The target is a DUF1488 domain-containing protein from Burkholderiales.

Target sequence: MMAIHFPRRPGVYTINTTVAFPAQLNGFDVICEIAVEAPQDHFGASSASGPNLVAAFEANRAMIEVIAREKLPQRAPAGRCVLESADF

Starting antibody Fv, with heavy (HC) and light (LC) chains each numbered sequentially: VH: QVQLQESGPGLVKPSETLSLTCTVSGYSITIEYAWNWIRQPFGKGLEWMGYINYLGLILFNPSLKNRVTISRDTSKNQFSLKLSSVTAADTAVYYCARATLYGILDYWGQGTTVTVSS VL: DIQMTQSPSSLSASVGDRVTITCRASQDLDGNLNWYQQKPGKAPKLLIYYADSLESGVPSRFSGSGSGTDYTFTISSLQPEDIATYFCQQSPDLPTTFGGGTKLEIK

The predicted pose of the binder on its target:
Amino acid sequence: MMAIHFPRRPGVYTINTTVAFPAQLNGFDVICEIAVEAPQDHFGASSASGPNLVAAFEANRAMIEVIAREKLPQRAPAGRCVLESADF
Amino acid sequence: QVQLQESGPGLVKPSETLSLTCTVSGYSITIEYAWNWIRQPFGKGLEWMGYINYLGLILFNPSLKNRVTISRDTSKNQFSLKLSSVTAADTAVYYCARATLYGILDYWGQGTTVTVSS
Amino acid sequence: DIQMTQSPSSLSASVGDRVTITCRASQDLDGNLNWYQQKPGKAPKLLIYYADSLESGVPSRFSGSGSGTDYTFTISSLQPEDIATYFCQQSPDLPTTFGGGTKLEIK
């Protein structure tokens, strides 16, 4: 059993045009990112502006964290957990 | 030791294309970070022009996107700026700079002055 | 675009003085604001990131604070080598934008 926790810190728009949010896997910090196309494709973001993407992320964060929880064990060893539209 | 160095012509005629190259040493531009172009008219504020990130994603300042091209040559560890149809308003010091994941500009080149003049 | 209003545009102070510079953003930055020092004829240098985190090697007399739309940069005891122009930058939204700068001079 892996201990996965998502701290309640606001999402942050990145140079990868993703929204980054924190996670912890067995107490170790991991950065999760959700790619811009996933909020646009699945969560109603109308543009790629940072504020719009963060708003779409925060409004749908519970669902996004469910998917991130599923993907973290496989992706975290590379140091990043990036979610893309195909993961939804 | 990461270092960035701008190079290119210091004088460009109106209506022509400004072309600059940033050479990066001590770090590969394909590993991480965004690789930015920022300009500063003499005695004035800073204006972000655009970047190419380590994945090859290119973004421009919307106010300049019709005139700006950014590219890279990964074999030379260089990234480049072209600004078309220049006018005297494009006279500035041009910097290349590295941005972290969150857009923090932690390393800058020394800057190169480009003057647009007949 | 997020507009950054920086004040004052210039400031003259004596060695040992406390110096305060402010930036106001046109929208909430959630602490995503950075401060840079630009000495005459030089490129900007990062001093503070995330509103209040000191970059490695930066003297402790420099500090930052603020949240939301209002941010403050402070030099606790001004030194002669602090002659520079100081800029704030909002980092997460594109285009990234800068304050107009504060030119700091020693009396």
């Amino acid at each position: 059993m892996m201990a996965i926790h998502f701290p309640r810190r606001p999402g942050v728009y990145t140079i990868n045009t993703t929204v980054a949010f924190p996670a912890q896997l067995n107490g170790f910090d991991v950065i999760c990112e959700i790619a811009v196309e996933a909020p646009q494709d699945h969560f109603g973001a109308s543009s790629a502006s940072g504020p719009n993407l963060v708003a779409a992320f925060e409004a749908n964060r519970a669902m996004i964290e469910v998917i991130a929880r599923e993907k973290l064990p496989q992706r975290a060893p590379a140091g990043r957990c990036v979610l893309e539209s195909a993961d939804f | 030791q990461v270092q960035l160095q701008e190079s290119g012509p210091g004088l460009v005629k109106p209506s022509e294309t400004l072309s600059l190259t940033c050479t990066v040493s001590g770090y590969s531009i394909t590993i991480e970070y965004a690789w930015n172009w920022i300009r500063q008219p003499f005695g004035k504020g800073l204006e972000w022009m655009g970047y190419i990130n380590y994945l090859g994603l290119i973004l421009f300042n919307p106010s300049l996107k019709n005139r700006v091209t950014i590219s890279r040559d990964t074999s030379k560890n260089q990234f480049s700026l072209k600004l078309s149809s220049v006018t005297a308003a494009d006279t500035a010091v041009y910097y290349c700079a590295r941005a972290t994941l969150y857009g923090i500009l932690d390393y800058w080149g020394q800057g190169t002055t480009v003057t647009v003049s007949s | 675009d997020i507009q950054m209003t920086q004040s004052p545009s210039s400031l003259s102070a004596s060695v040992g003085d406390r110096v305060t510079i402010t930036c106001r953003a046109s929208q909430d930055l959630d602490g995503n604001l950075n401060w840079y020092q630009q000495k005459p004829g030089k490129a900007p240098k990062l001093l503070i990131y995330y509103a209040d985190s000191l970059e490695s090697g930066v003297p402790s007399r420099f500090s930052g604070s603020g949240s939301g739309t209002d941010y403050t940069f402070t030099i606790s005891s001004l030194q002669p080598e602090d002659i520079a122009t100081y800029f704030c930058q909002q980092s997460p939204d594109l285009p990234t934008t800068f304050g107009g700068g504060t030119k700091l001079e020693i009396k």

All structures and effects on binding described here are a prediction model's estimates, and none has been measured.

The first candidate combines HC Y51R and HC L101D, and our model estimates that they greatly diminish binding. In the starting design, HC Y51 lies against target I15 and hydrogen-bonds to its backbone. HC L101 rests on target T14 and I31 and forms a main-chain hydrogen bond with I15. With both made charged, the model cannot place the antibody reliably. Charge probably suits these partly nonpolar surroundings poorly, but the two effects cannot be separated.

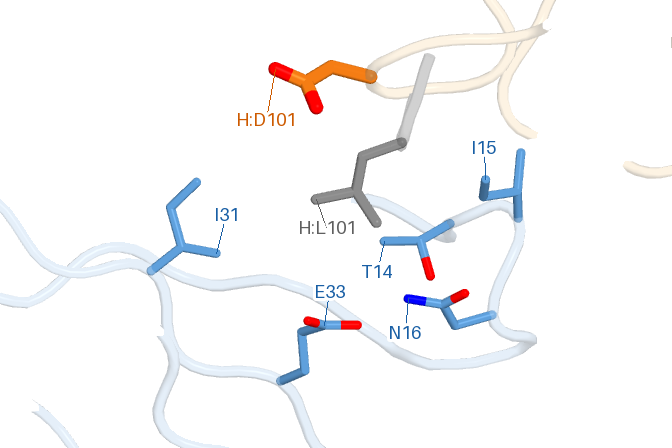
HC L101D overlaid on the earlier pose near target T14, I15 and I31, with the old side chain gray, the new one orange and target residues blue. Only one of the repeated predictions is pictured each time, with dashes for its possible hydrogen bonds; a bond that most other predictions lack is treated as absent in the text.

Relative to the best design so far, still the starting one, HC T100Y makes the predicted interaction much weaker. The threonine, in CDR-H3, only grazes target I15, and the variant has no dependable binding mode. So slight a contact does not explain the loss, although a bulky ring might disturb the loop that carries HC L101.

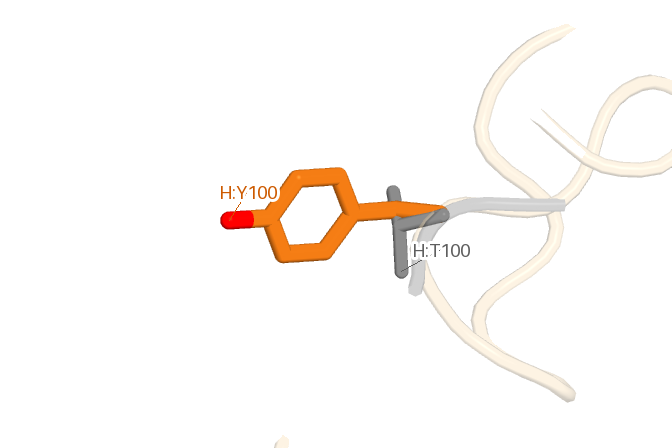
HC T100Y overlaid on the earlier pose, with no target residue near enough to draw.

The HC Y51S variant, set against the starting design, is predicted to be a far weaker binder. Its placement on the target is again uncertain. Serine keeps a hydroxyl but is presumably too short to reach the backbone of target I15 or cover its side chain. This single swap shows how much depends on the CDR-H2 tyrosine.

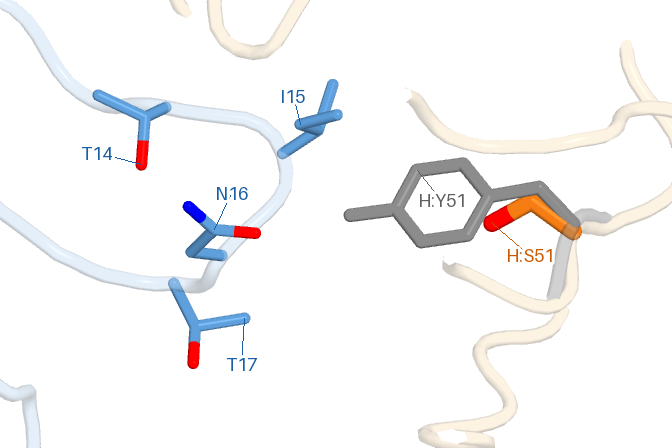
HC Y51S overlaid on the earlier pose beside target T14, I15, N16 and T17.

A candidate carrying HC N53S and HC Y102H is judged much worse in predicted binding. HC N53 hydrogen-bonds to target N16 and the I15 backbone, while HC Y102 covers target V12 and A20. No reliable complex emerges after the swaps. Serine has less reach and histidine is more polar than the ring it replaces, so either could be responsible.

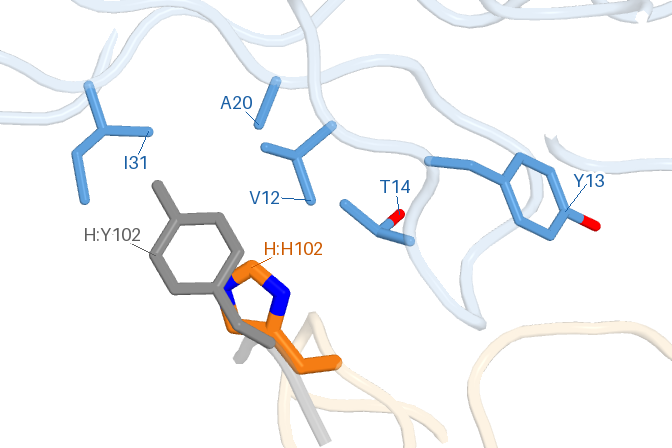
HC Y102H with target V12, T14, A20 and I31.

Between HC L55K and the starting design, the predicted advantage goes to the variant. Leucine and lysine alike only brush target N16, so the contact at this CDR-H2 position does not account for the gain. Elsewhere, HC E32 forms a salt bridge with target R80, and HC L101 comes to rest against the same arginine, which suggests an indirect effect. The swap is carried forward.

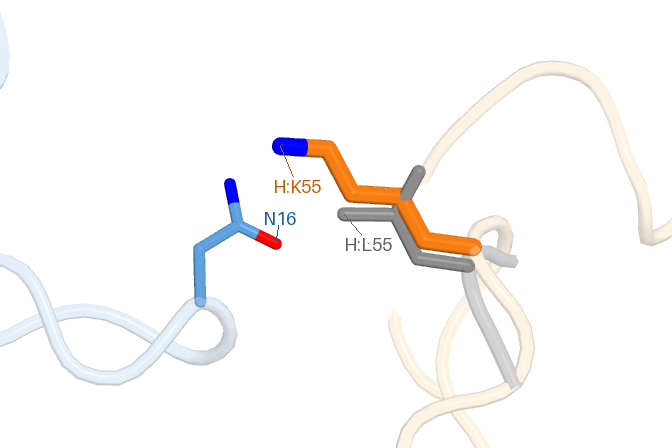
HC L55K beside target N16.

Adding LC L94R, in CDR-L3, strengthens modelled binding further. The leucine lay against target Y13, whereas the arginine makes light contact along Y13, T14 and I15, and HC Y54 gains contact with I15. A long side chain with a polar tip may suit this stretch of exposed backbone, though such faint contacts leave the reason uncertain. The best design so far now holds HC L55K and LC L94R.

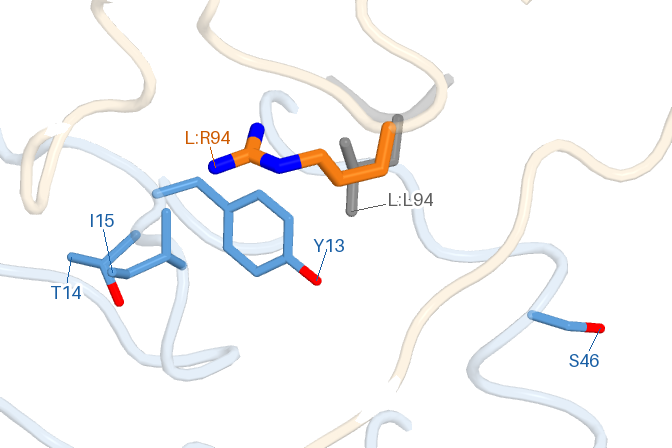
LC L94R with target Y13, T14, I15 and S46.

Our model estimates that HC T100D leaves binding about the same. Aspartate skims target I15 just as threonine does. Unlike tyrosine, it is close to threonine in size, so the position may be more sensitive to bulk than to charge. The swap is not adopted here.

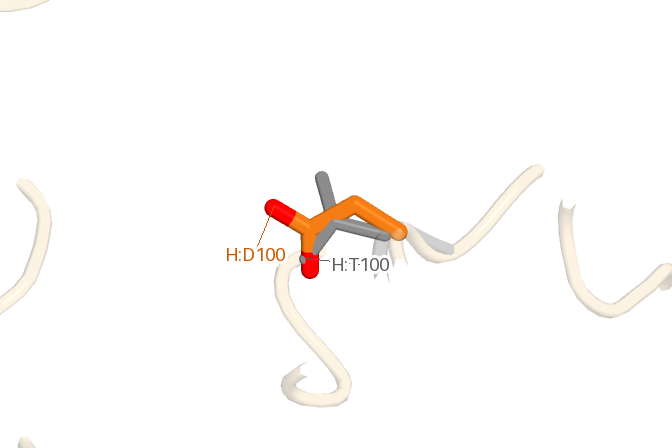
HC T100D, with no target residue within drawing range.

Relative to the best design so far, LC D30F makes the predicted interaction neither clearly stronger nor weaker. Both side chains sit against target P10, and the variant loses the contact between HC Y54 and target I15. Aromatic rings often pair well with proline, but this CDR-L1 site shows no net preference, and the aspartate stays.

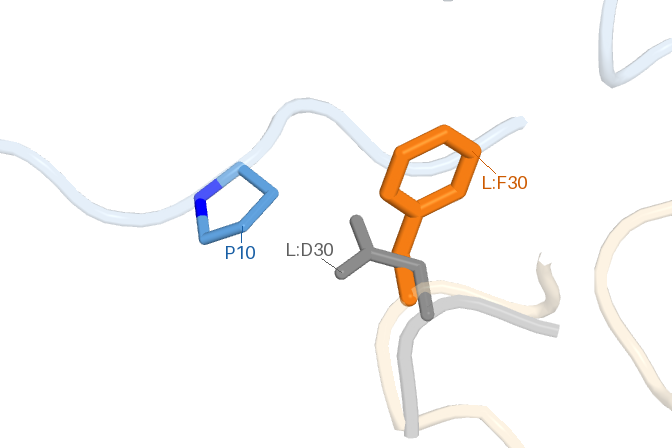
LC D30F beside target P10.

The variant with HC Y54R and HC T100Q, set against the best design so far, is expected to be a much weaker binder. HC Y54 contacts target I15 and N16 and hydrogen-bonds to the latter. Arginine gives this up and brings a positive charge close to target R80. HC L57 also leaves N16, although HC Y102 gains contact with target T14 and A20. Repulsion and the lost tyrosine contacts are plausible causes, but the glutamine, which still only grazes I15, may contribute.

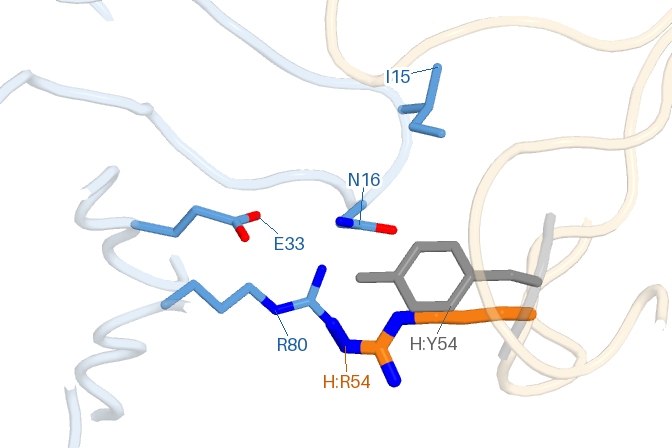
HC Y54R with target I15, N16, E33 and R80.

When HC T100D and LC D30F are combined, predicted binding is judged equivalent to that of the best design so far. The contacts repeat those of the separate swaps, with aspartate near target I15, phenylalanine on target P10 and HC Y54 withdrawn from I15. The pairing reveals no hidden benefit and is set aside.

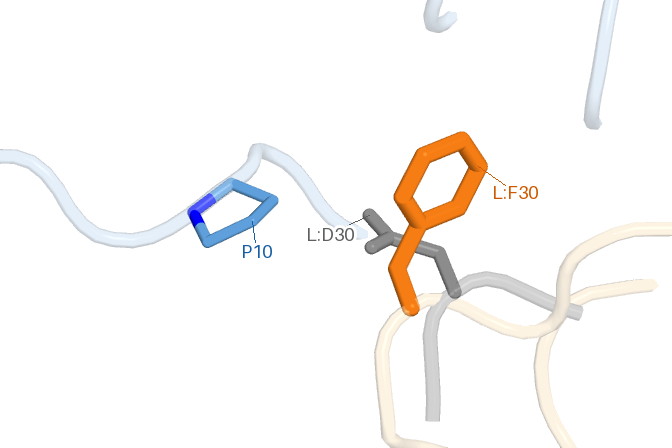
LC D30F, from the paired candidate, next to target P10.

Comparing HC Y51N plus LC Y50F with the best design so far gives the variant a large predicted disadvantage. Asparagine at HC 51 keeps no lasting hold on the target, and HC Y54 also loses target I15. Neither ring at LC 50 engages the target consistently. Given the serine result, suspicion falls mainly on HC Y51N, although the LC swap is not tested alone.

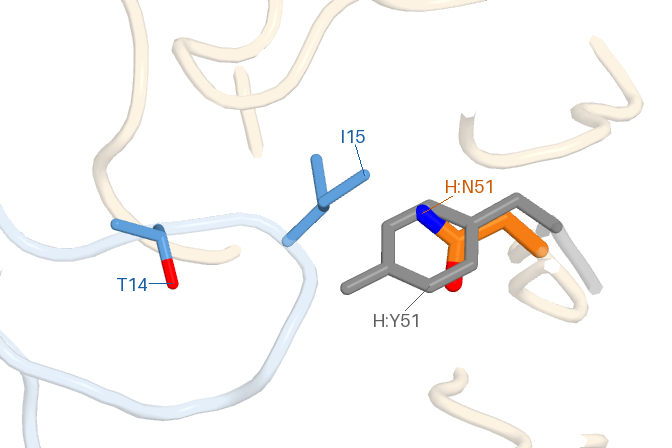
HC Y51N near target T14 and I15.

Together, HC Y102S and LC Y50R sharply weaken modelled binding. Serine removes the ring that covers target V12, and arginine adds charge at a position with no stable target contact. The model finds no convincing arrangement for the complex. Loss of nonpolar cover is a reasonable explanation, but disruption by the arginine remains possible.

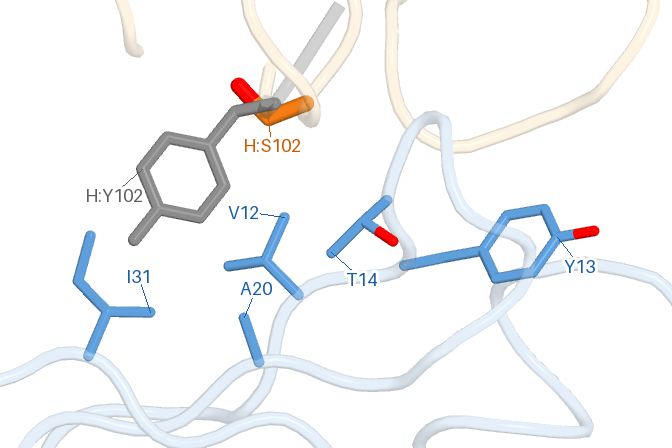
HC Y102S overlaid on the earlier pose near target V12, T14, A20 and I31.

Our model estimates that HC Y51L with HC Y102F greatly diminishes binding. Phenylalanine extends the contact at HC 102 from target V12 to A20 and I31, and LC R94 gains a hydrogen bond to the target T14 backbone. Leucine, however, fails to hold target I15. HC N53 loses its bond to the I15 backbone, and HC Y54 loses both its I15 contact and its bond to target N16. These losses cluster in CDR-H2, suggesting that hydrophobicity alone cannot replace HC Y51, though the swaps are not separated.

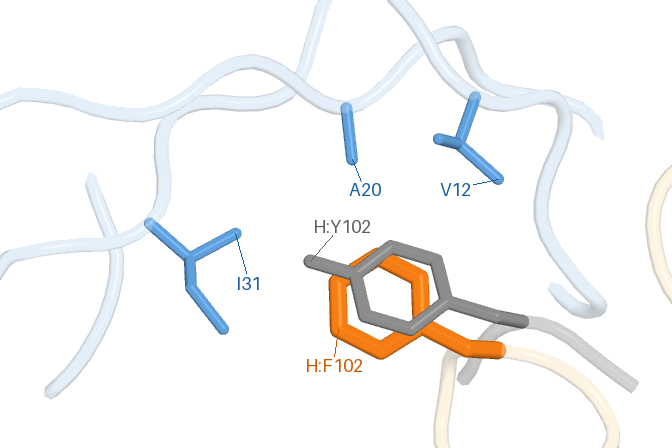
HC Y102F with target V12, A20 and I31.

Relative to the best design so far, HC T100D with LC N32Q makes the predicted interaction stronger. The asparagine in CDR-L1 scarcely reaches target V12, while glutamine, one methylene longer, settles against it. LC R94 also gains a hydrogen bond to the target T14 backbone. HC D100 remains marginal to target I15 and was neutral alone, so the glutamine is the likelier source of the gain, by itself or together with the aspartate. Both swaps are carried forward.

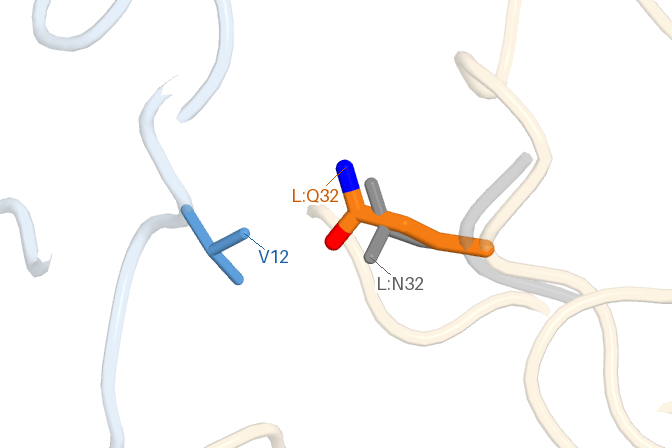
LC N32Q beside target V12.

The HC N53M variant, set against this updated design, is predicted to be a far weaker binder. Methionine lies against target N16 but cannot reproduce the amide's hydrogen bonds to that residue and the I15 backbone. HC L57 loses N16 too, and a new bond from HC Y54 to target R80 does not compensate. The site appears to need well-placed polar groups.

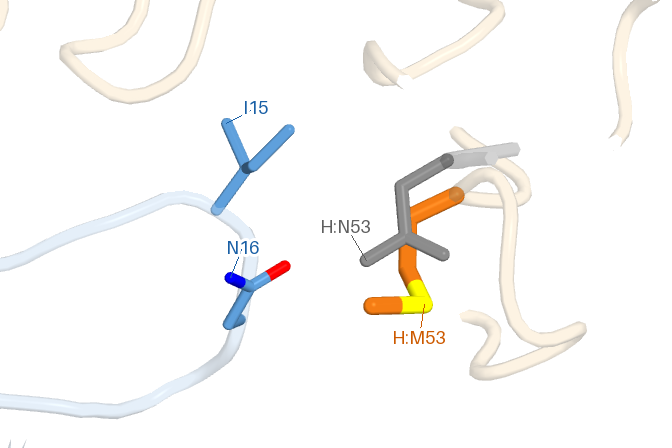
HC N53M with target I15 and N16.

A candidate with HC L59I and LC G31D is judged about equal to the best design so far in predicted binding. Isoleucine, like leucine, only brushes target T17, and neither residue at LC 31 makes lasting target contact. Both positions seem peripheral, and neither swap is kept.

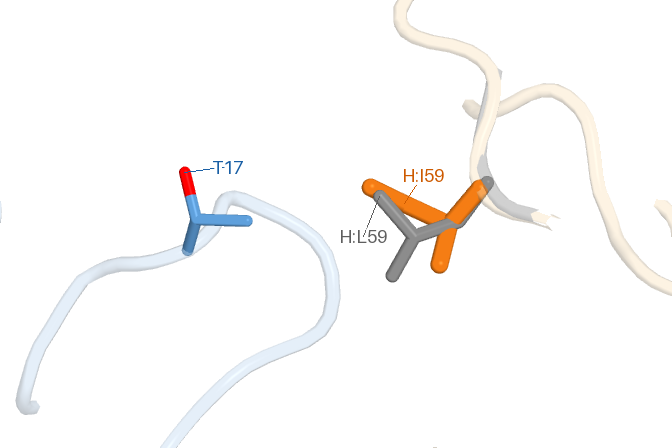
HC L59I beside target T17.

Between HC L101K and the best design so far, the predicted advantage lies heavily with the existing design. Lysine keeps the contact with target T14 and the main-chain bond to I15, and it adds a salt bridge to target E33, while HC Y102 gains T14. Yet it gives up the leucine's contacts with target I31 and R80. The ion pair apparently cannot repay the lost packing and the cost of bringing a charge into this site.

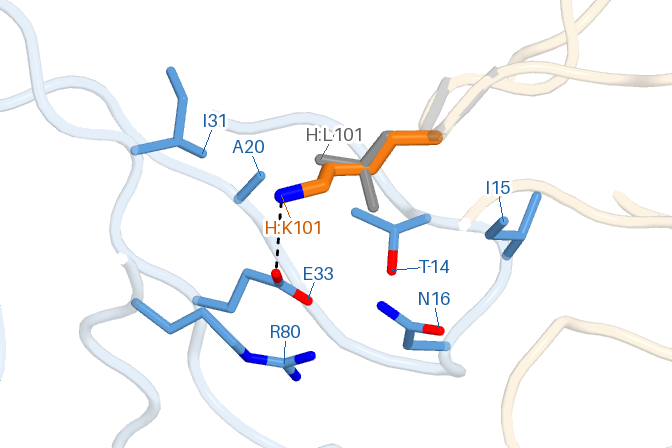
HC L101K with target T14, I15, I31, E33 and R80.

The best design overall carries HC L55K, HC T100D, LC N32Q and LC L94R. It is predicted to bind far better than the starting antibody, with a confidently modelled interface.

Final sequence: VH: QVQLQESGPGLVKPSETLSLTCTVSGYSITIEYAWNWIRQPFGKGLEWMGYINYKGLILFNPSLKNRVTISRDTSKNQFSLKLSSVTAADTAVYYCARADLYGILDYWGQGTTVTVSS VL: DIQMTQSPSSLSASVGDRVTITCRASQDLDGQLNWYQQKPGKAPKLLIYYADSLESGVPSRFSGSGSGTDYTFTISSLQPEDIATYFCQQSPDRPTTFGGGTKLEIK

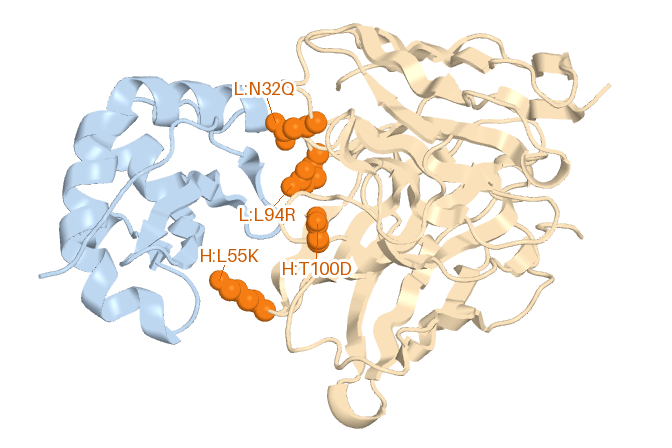
The final complex, with the target pale blue, the binder pale orange and side chains that differ from the start as orange spheres.

The predictions favor a binder centered on target I15 and N16. Tyrosine at HC 51 supplies both packing and a backbone hydrogen bond, asparagine at HC 53 bonds to both residues, and HC A34, Y54 and L57 complete the surface. HC 101 is best served by leucine, which spans target T14, I31 and R80 while its main chain pairs with I15. An aromatic ring at HC 102 also appears useful over target V12, although that position changes only alongside others.

Around this core, the predictions favor lysine at HC 55, with the acidic HC E32 meeting target R80, and glutamine at LC 32 to reach target V12. They also favor arginine at LC 94, which in the final model hydrogen-bonds to the backbone of target Y13 and T14, while LC D93 holds the region of target S49, G50 and P51. LC 30, LC 31 and HC 59 tolerate the swaps tried. The changes to avoid are replacing HC Y51, removing the hydrogen bonds of HC N53, putting charge at HC 101 or a bulky ring at HC 100, and probably placing a positive residue at HC 54, next to target R80.